The target was the heavy-metal-associated domain-containing protein from Chitinophaga.

Target sequence: MKNQIFNVPTMKSAHCQATVTKAIEAVEGAGIQHIGPGTVTVTLASDDLQETVFTAIEKAGYRVHLNEQ

Starting antibody Fv, numbered sequentially along each chain: VH: QVQLQQSGAELARPGASVKLSCKASGYTFTDYFINWVKQRTGQGLEWIGEIYPEDGDAYYNEKFKGKATLTADKSSSTAYMQLSSLTSEDSAVYFCTREYFIQGRPEYGLDYWGQGTLVTVSA VL: QAVVTQESALTTSPGETVTLTCRSSTGAADDEYLGNWVQEKPDHLFTGLIGGGFNRRPGVPARFSGSLIGDKAALTITGAQTEDEAIYFCALRHLGVLVFGGGTKLTVL

Co-folded model of the target and the binder:
Amino acid sequence: MKNQIFNVPTMKSAHCQATVTKAIEAVEGAGIQHIGPGTVTVTLASDDLQETVFTAIEKAGYRVHLNEQ
Amino acid sequence: QVQLQQSGAELARPGASVKLSCKASGYTFTDYFINWVKQRTGQGLEWIGEIYPEDGDAYYNEKFKGKATLTADKSSSTAYMQLSSLTSEDSAVYFCTREYFIQGRPEYGLDYWGQGTLVTVSA
Amino acid sequence: QAVVTQESALTTSPGETVTLTCRSSTGAADDEYLGNWVQEKPDHLFTGLIGGGFNRRPGVPARFSGSLIGDKAALTITGAQTEDEAIYFCALRHLGVLVFGGGTKLTVL
């Protein structure tokens, strides 16, 4: 299990956060540790899920950047 | 209408720094990313990085980390790029461009571009 | 590291339909992140044409359209005009990194 921070600058509202939450929860092996305006921390069952989650957030319509932590 | 007005040409010596500006007008500055792009003579385009002026957070192409620093001033609707430790490899035309990003609305990509700022680095 | 490939040059004639293509070495075919098309005219006059989701910017002539053809982004000019002679860059974003193609020089004769 690894925690990965994703910066999602265009995700500010509660609606945006809910949309991103649904996208992440659809990824098997990913869970949300924390979500707030512009940032989500995701618990990943394996390292290869990082790109899957990144892509899921992008497909939900949000700009995503990785935080190196 | 939408306009990105860039600062004038820079002539600099190796090792110096320059700070380029990009003044936005005709739209809500804090709603859009500003991307910076490098074009060397006879070469293609290189993405330097982007800044989201609403929060001031900048994101860089790894190649330009330590070379470029992106900032934005919301009160003047102006984005800045500082280039440090200049070498002849930094001689190029530098563009700012707005990236339209919407949630549930049409996206127009890198829709408006500044006119470019020529930076010449010579001994 | 992603590499974005475009035709280096294409020639067409006024009234013809021409298609420029753009391919990522990563094989990304997701239309949300393909198909940013930008036109460069002399001297360094850049204009955005098509964005993500193949959306044409208001004010761009309707003869320009974007699409996805297999794993490639495509810019189609239906009924090319002499003023369309320019260099066309595509841009693809892969894992947050924006990458430009090498540009296609379009000649209209």

Binding was never measured, and all structures and outcomes described here came from computational prediction.

The first design, L to H at light-chain position 95, was predicted to bind more loosely than the parent sequence. The leucine, in CDR-L3, had packed against E51 and F54 on a target helix. Histidine yielded no reliable pose, so its contacts were unknown, but a polar ring may have suited the F54 surface less well.

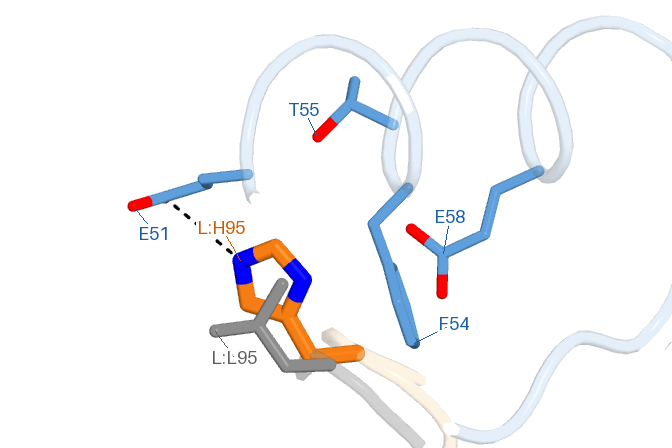
L to H at light-chain position 95 near target E51, F54, T55 and E58, with the old side chain gray, the new one orange and target residues blue. Only one of the repeated predictions is pictured each time, with dashes for its possible hydrogen bonds; the text goes by what most predictions agree on, which may be fewer bonds.

Introduced at the same site, L to G at light-chain position 95 lowered the predicted affinity. Again the complex could not be modelled with confidence. Glycine had no side chain to offer E51 and F54, which suggested that the leucine's nonpolar bulk was useful.

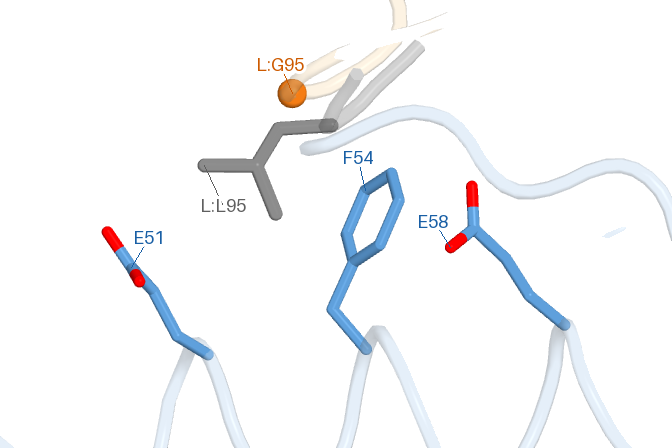
L to G at light-chain position 95, laid onto the parent pose, with target E51, F54 and E58.

With Y to W at heavy-chain position 52, the binder was expected to bind about as well as the parent sequence. Both aromatic rings packed against target loop residues P9 and T10 from CDR-H2, although the nearby salt bridge between heavy-chain E54 and target K12 disappeared. The tyrosine was retained.

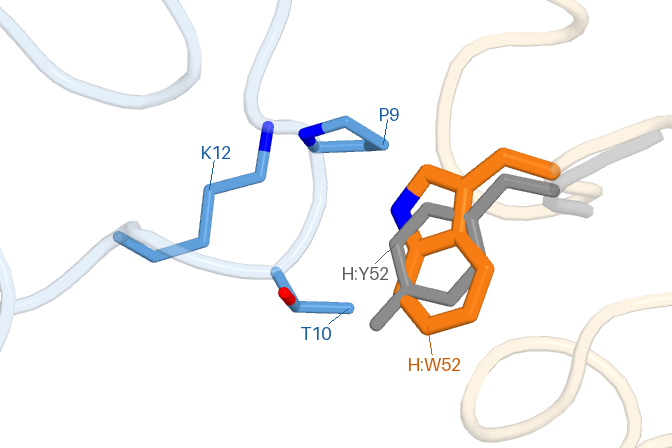
Y to W at heavy-chain position 52, with target P9, T10 and K12.

In the presence of E to W at heavy-chain position 54, predicted binding was enhanced. This CDR-H2 residue exchanged its salt bridge with target K12 for packing against the same lysine, whose long aliphatic stem can lie along an indole ring. The pose also shifted, and heavy-chain Q103 gained a hydrogen bond to the backbone of target A60 and packing against G61, so the benefit may not have been purely local. This design became the parent sequence.

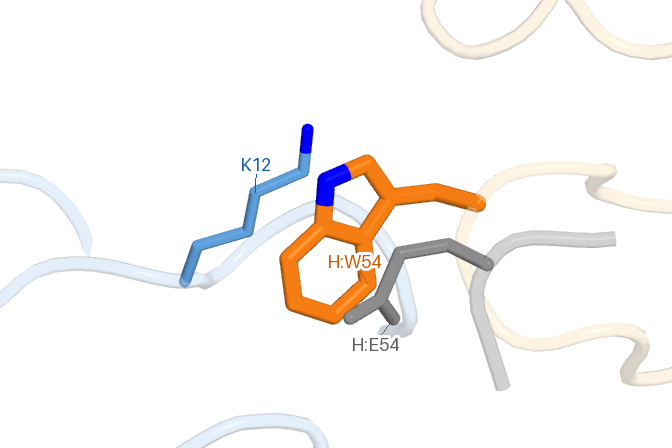
E to W at heavy-chain position 54, with target K12.

Substitution of G to L at light-chain position 96 severely impaired modelled binding. The CDR-L3 glycine had only grazed target F54, V64 and H65, and no dependable pose emerged with leucine. Those light contacts may have reflected a close approach with no room for a side chain.

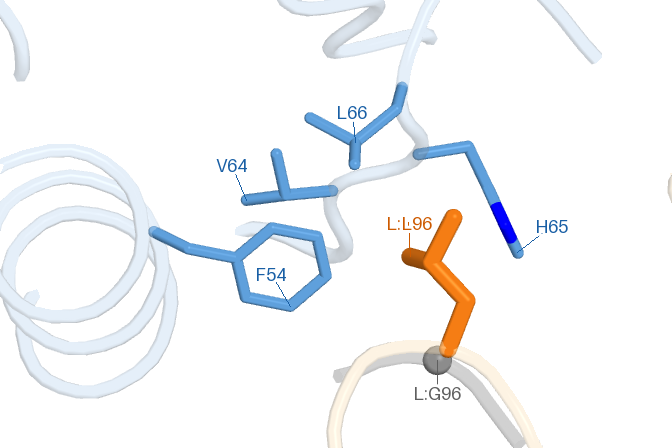
G to L at light-chain position 96, laid onto the parent pose, with target F54, V64, H65 and L66.

The design with Y to R at heavy-chain position 52 was predicted to be far weaker than the parent sequence. The tyrosine by then packed against target K12 as well as P9 and T10. Arginine left the pose uncertain, plausibly because it replaced an aromatic face with a positive charge beside that lysine.

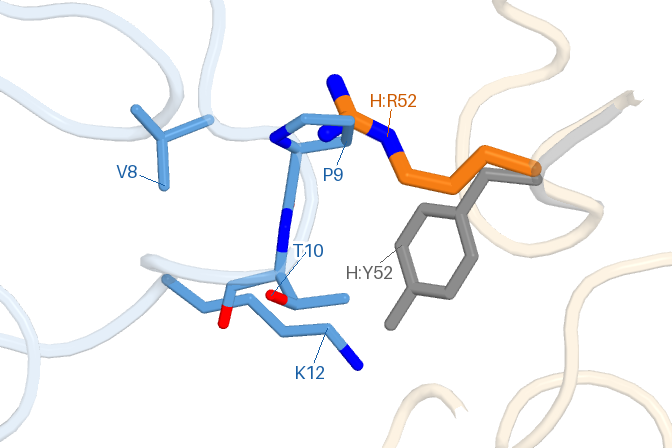
Y to R at heavy-chain position 52, laid onto the parent pose, with target V8, P9, T10 and K12.

Introduced into CDR-H3, I to F at heavy-chain position 102 compromised the computed affinity. Isoleucine had brushed target G61, whereas phenylalanine made no persistent contact. The pose shifted, separating heavy-chain Y59 from target P9 and heavy-chain Q103 from A60 and G61. Target E68 gained a salt bridge with heavy-chain K65 but also came near the like charge of heavy-chain E62. The larger ring apparently disturbed neighboring contacts while adding none of its own.

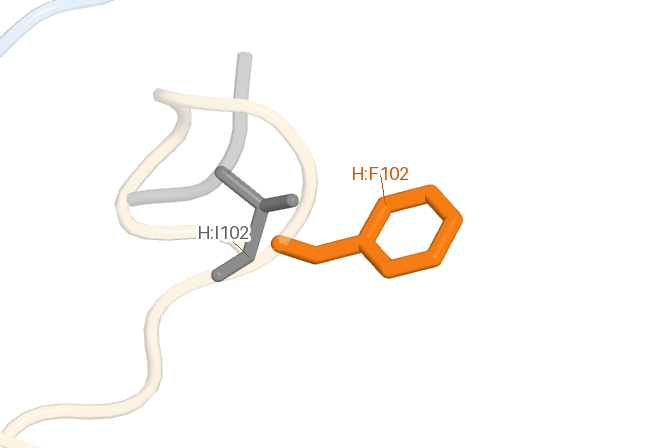
I to F at heavy-chain position 102, with no target residue close enough to be drawn.

With Y to Q at heavy-chain position 59, predicted binding was essentially unchanged. The CDR-H2 tyrosine had packed against target P9 and H65; glutamine kept the H65 contact and hydrogen-bonded to the L66 backbone. Heavy-chain D57 gained a hydrogen bond to H65, while heavy-chain Q103 lost its contacts with A60 and G61. Gains and losses seemed to cancel, and the tyrosine was kept.

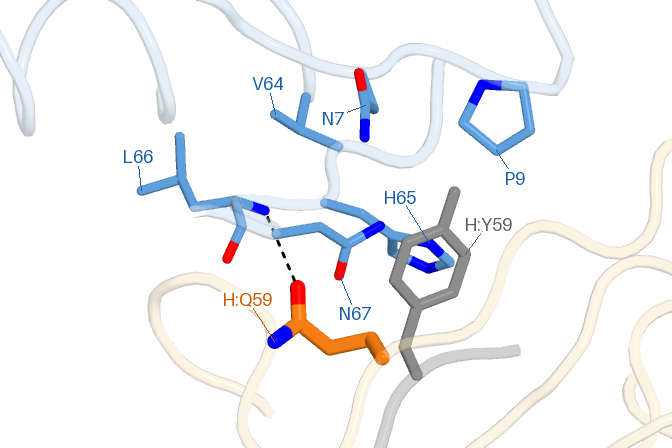
Y to Q at heavy-chain position 59, with target N7, P9, V64, H65, L66 and N67.

In the presence of F to N at heavy-chain position 101, modelled binding was diminished. The CDR-H3 phenylalanine had lain against target G61, Y62 and R63, and no trustworthy pose was obtained without it. A small polar amide probably could not cover this stretch of loop as the ring had.

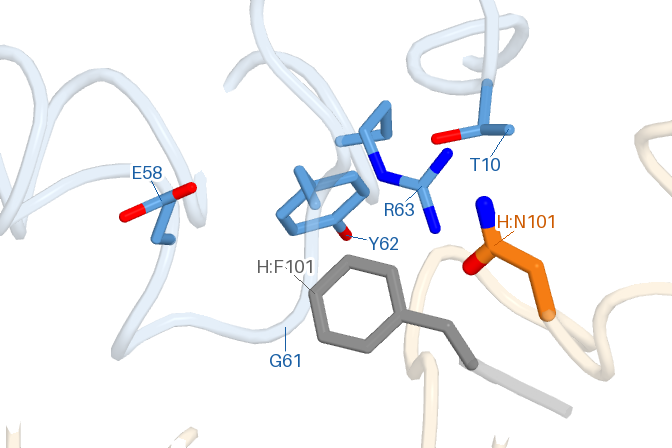
F to N at heavy-chain position 101, with target T10, E58, G61, Y62 and R63.

Substitution of Y to S at heavy-chain position 52 impaired predicted binding. Serine still touched target P9 but no longer reached T10 or K12. In the shifted pose, heavy-chain Y59 lost P9, while heavy-chain D57 packed against target N7 and hydrogen-bonded to N7 and H65. These gains apparently did not compensate for the ring, consistent with only tryptophan having matched tyrosine here.

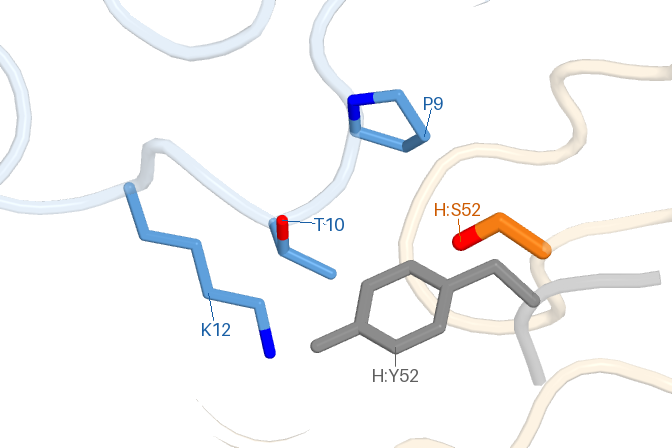
Y to S at heavy-chain position 52, with target P9, T10 and K12.

The design with E to A at heavy-chain position 99 was expected to bind much more loosely than the parent sequence. The CDR-H3 glutamate had formed a salt bridge with target R63, and alanine gave no well-defined complex. Because R63 lay among binder aromatic rings and close to light-chain R93, it may have depended strongly on this countercharge.

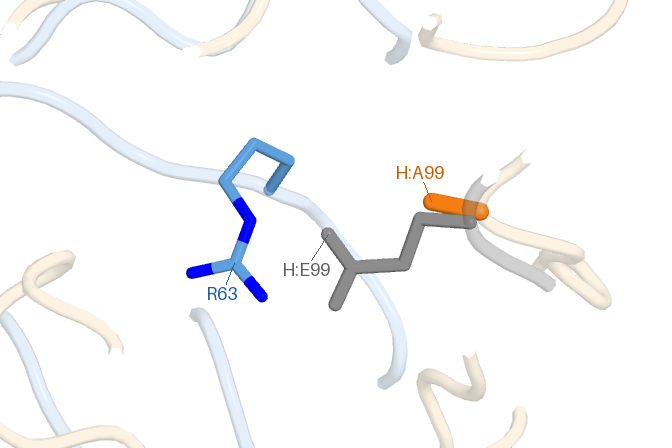
E to A at heavy-chain position 99, with target R63.

Introduced into CDR-H3, Q to V at heavy-chain position 103 improved the predicted affinity. Glutamine had hydrogen-bonded to the backbone of target A60 and packed against G61 and Y62, whereas valine packed against T10 and Y62. Heavy-chain F101 also gained contact with T10, and heavy-chain Y59 with N7. A compact nonpolar group between the two target loop segments seemed worth more than the hydrogen bond. The substitution was carried forward alongside heavy-chain W54.

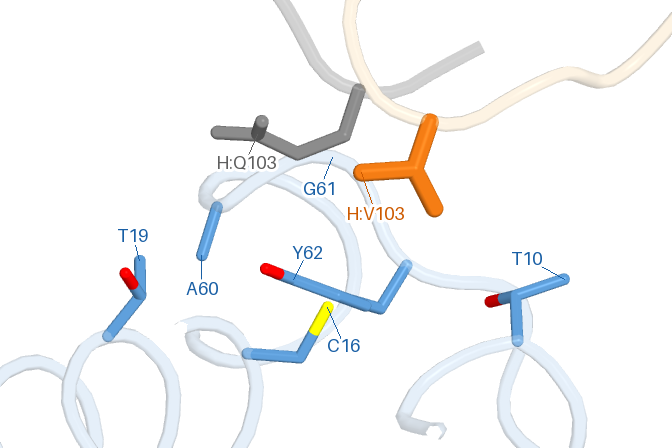
Q to V at heavy-chain position 103, with target T10, C16, T19, A60, G61 and Y62.

With G to V at light-chain position 96, the binder was predicted to bind far worse. Glycine had lightly touched target F54, E58, V64 and H65, and valine could not be placed in a reliable complex. Even this shorter side chain may have crowded the site or restricted the CDR-L3 backbone.

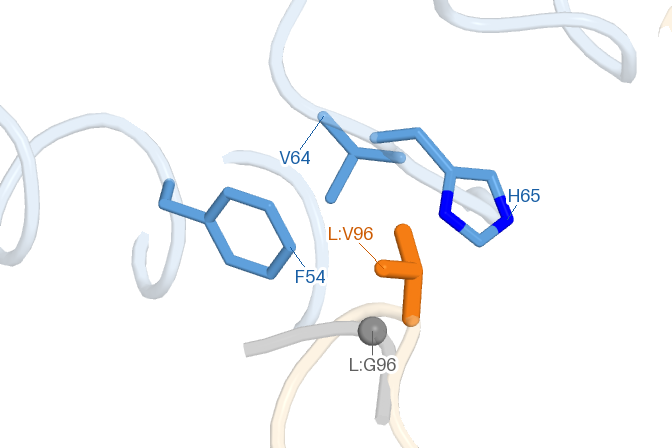
G to V at light-chain position 96, laid onto the parent pose, with target F54, V64 and H65.

In the presence of Y to R at light-chain position 33, computed binding was enhanced. This CDR-L1 tyrosine had contacted target E58 in the starting design but had no stable partner in the parent sequence, and arginine found none either. Light-chain R93 ceased to pack against target R63, perhaps easing repulsion, although the charges remained close. The contacts did not clearly explain the gain. This design became the parent sequence.

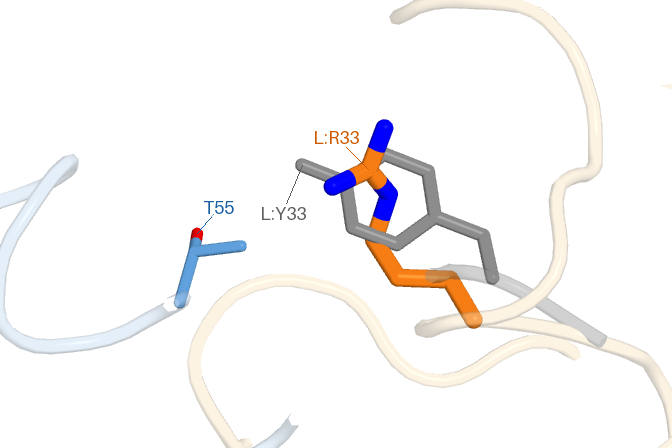
Y to R at light-chain position 33, with target T55.

Substitution of G to I at light-chain position 96 greatly reduced predicted binding. The glycine's glancing contacts with target F54, E58, V64 and H65 gave way to an unresolved pose. The similar results with leucine, valine and isoleucine pointed to a need for glycine's small size or backbone freedom.

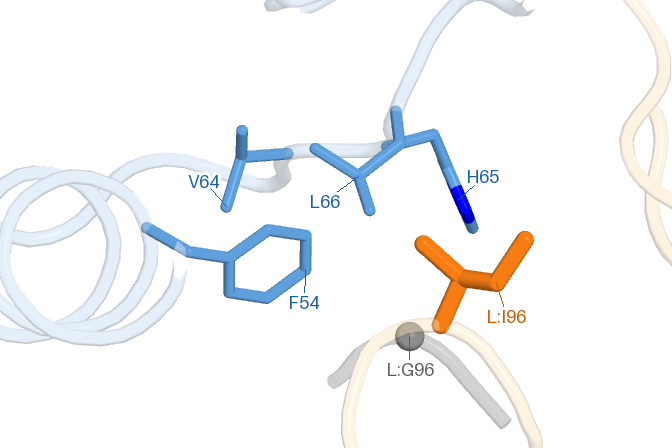
G to I at light-chain position 96, laid onto the parent pose, with target F54, V64, H65 and L66.

The design with V to E at heavy-chain position 103 was modelled as much weaker than the parent sequence. Glutamate packed against target G61 and Y62 but lost T10, as did heavy-chain F101, and heavy-chain Y52 lost its hydrogen bond and packing with K12. New contacts included a salt bridge from heavy-chain D55 to K12 and packing of heavy-chain E50 against H65 and light-chain R93 against R63. Glutamate was probably penalized for bringing an unpaired charge to a site that preferred valine to glutamine.

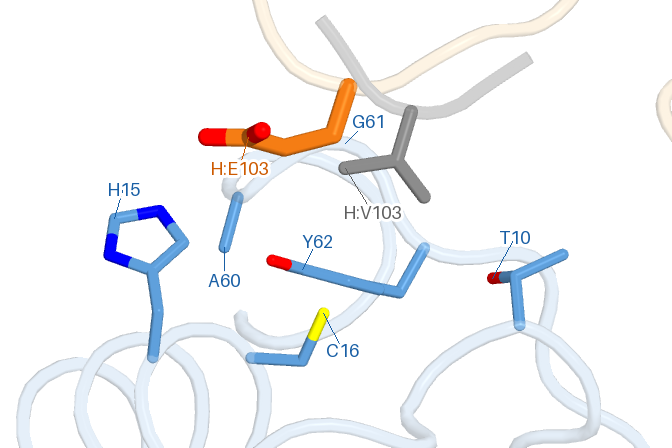
V to E at heavy-chain position 103, with target T10, H15, C16, A60, G61 and Y62.

Introduced into the updated parent sequence, L to G at light-chain position 95 sharply lowered the predicted affinity. This time a pose was obtained, in which the leucine's packing against target E51 and F54 shrank to a marginal contact with F54. Light-chain R93 also pressed against target R63 again. The result supported the inference that leucine secured the binder against the helix.

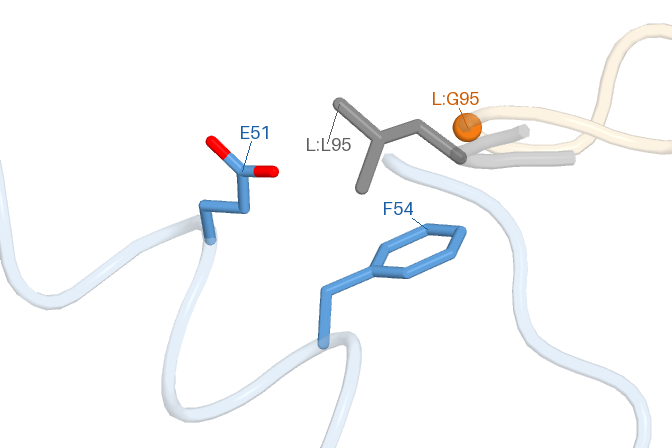
L to G at light-chain position 95, with target E51 and F54.

With Y to R at heavy-chain position 52 in this background, the binder was expected to bind far worse. Tyrosine had packed against target P9, T10 and K12 and hydrogen-bonded to K12. Arginine packed against P9 and hydrogen-bonded to its backbone, but placed a like charge near K12. Heavy-chain W54 lost K12 and heavy-chain Y59 lost N7, consistent with repulsion unsettling the CDR-H2 contacts.

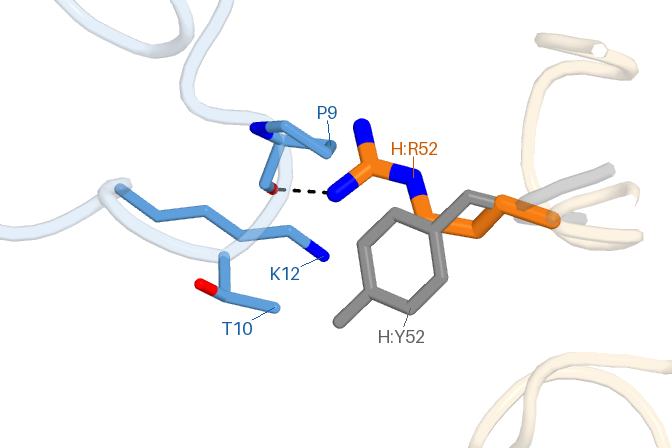
Y to R at heavy-chain position 52, with target P9, T10 and K12.

The best design overall combined E to W at heavy-chain position 54, Q to V at heavy-chain position 103 and Y to R at light-chain position 33. It had a confidently modelled interface and was predicted to bind far better than the starting design.

Final sequence: VH: QVQLQQSGAELARPGASVKLSCKASGYTFTDYFINWVKQRTGQGLEWIGEIYPWDGDAYYNEKFKGKATLTADKSSSTAYMQLSSLTSEDSAVYFCTREYFIVGRPEYGLDYWGQGTLVTVSA VL: QAVVTQESALTTSPGETVTLTCRSSTGAADDERLGNWVQEKPDHLFTGLIGGGFNRRPGVPARFSGSLIGDKAALTITGAQTEDEAIYFCALRHLGVLVFGGGTKLTVL

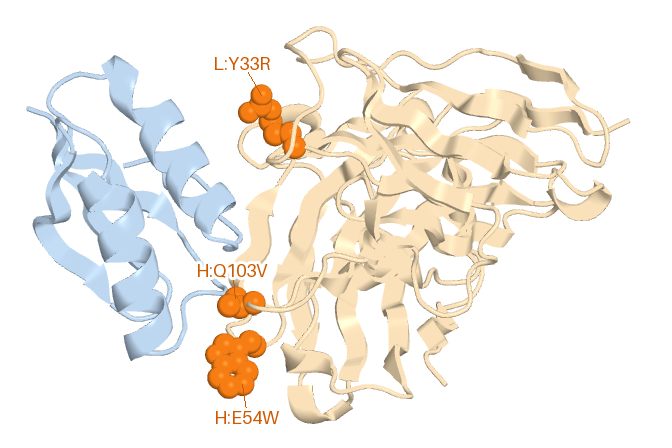
The final complex, with the target pale blue, the binder pale orange and side chains differing from the start as orange spheres.

Overall, the predictions favored aromatic and nonpolar coverage of the target's loops, with acidic partners for target R63. Target P9, T10 and K12 were best served by aromatic rings at heavy-chain positions 52 and 54, and G61 to R63 by heavy-chain F101, with a compact valine at position 103 spanning T10 and Y62. Heavy-chain E99 paired with R63, as did E50, which, like the neighboring contact residue F33, was never varied. Heavy-chain position 59 accepted tyrosine or glutamine. In the light chain, the predictions favored leucine at position 95 against target E51 and F54, glycine at 96 and, for unclear reasons, arginine at 33. They disfavored a positive charge beside target K12, removal of heavy-chain E99, small polar replacements for the rings at heavy-chain 52 and 101, phenylalanine at heavy-chain 102, an acid at heavy-chain 103, and branched side chains at light-chain 96.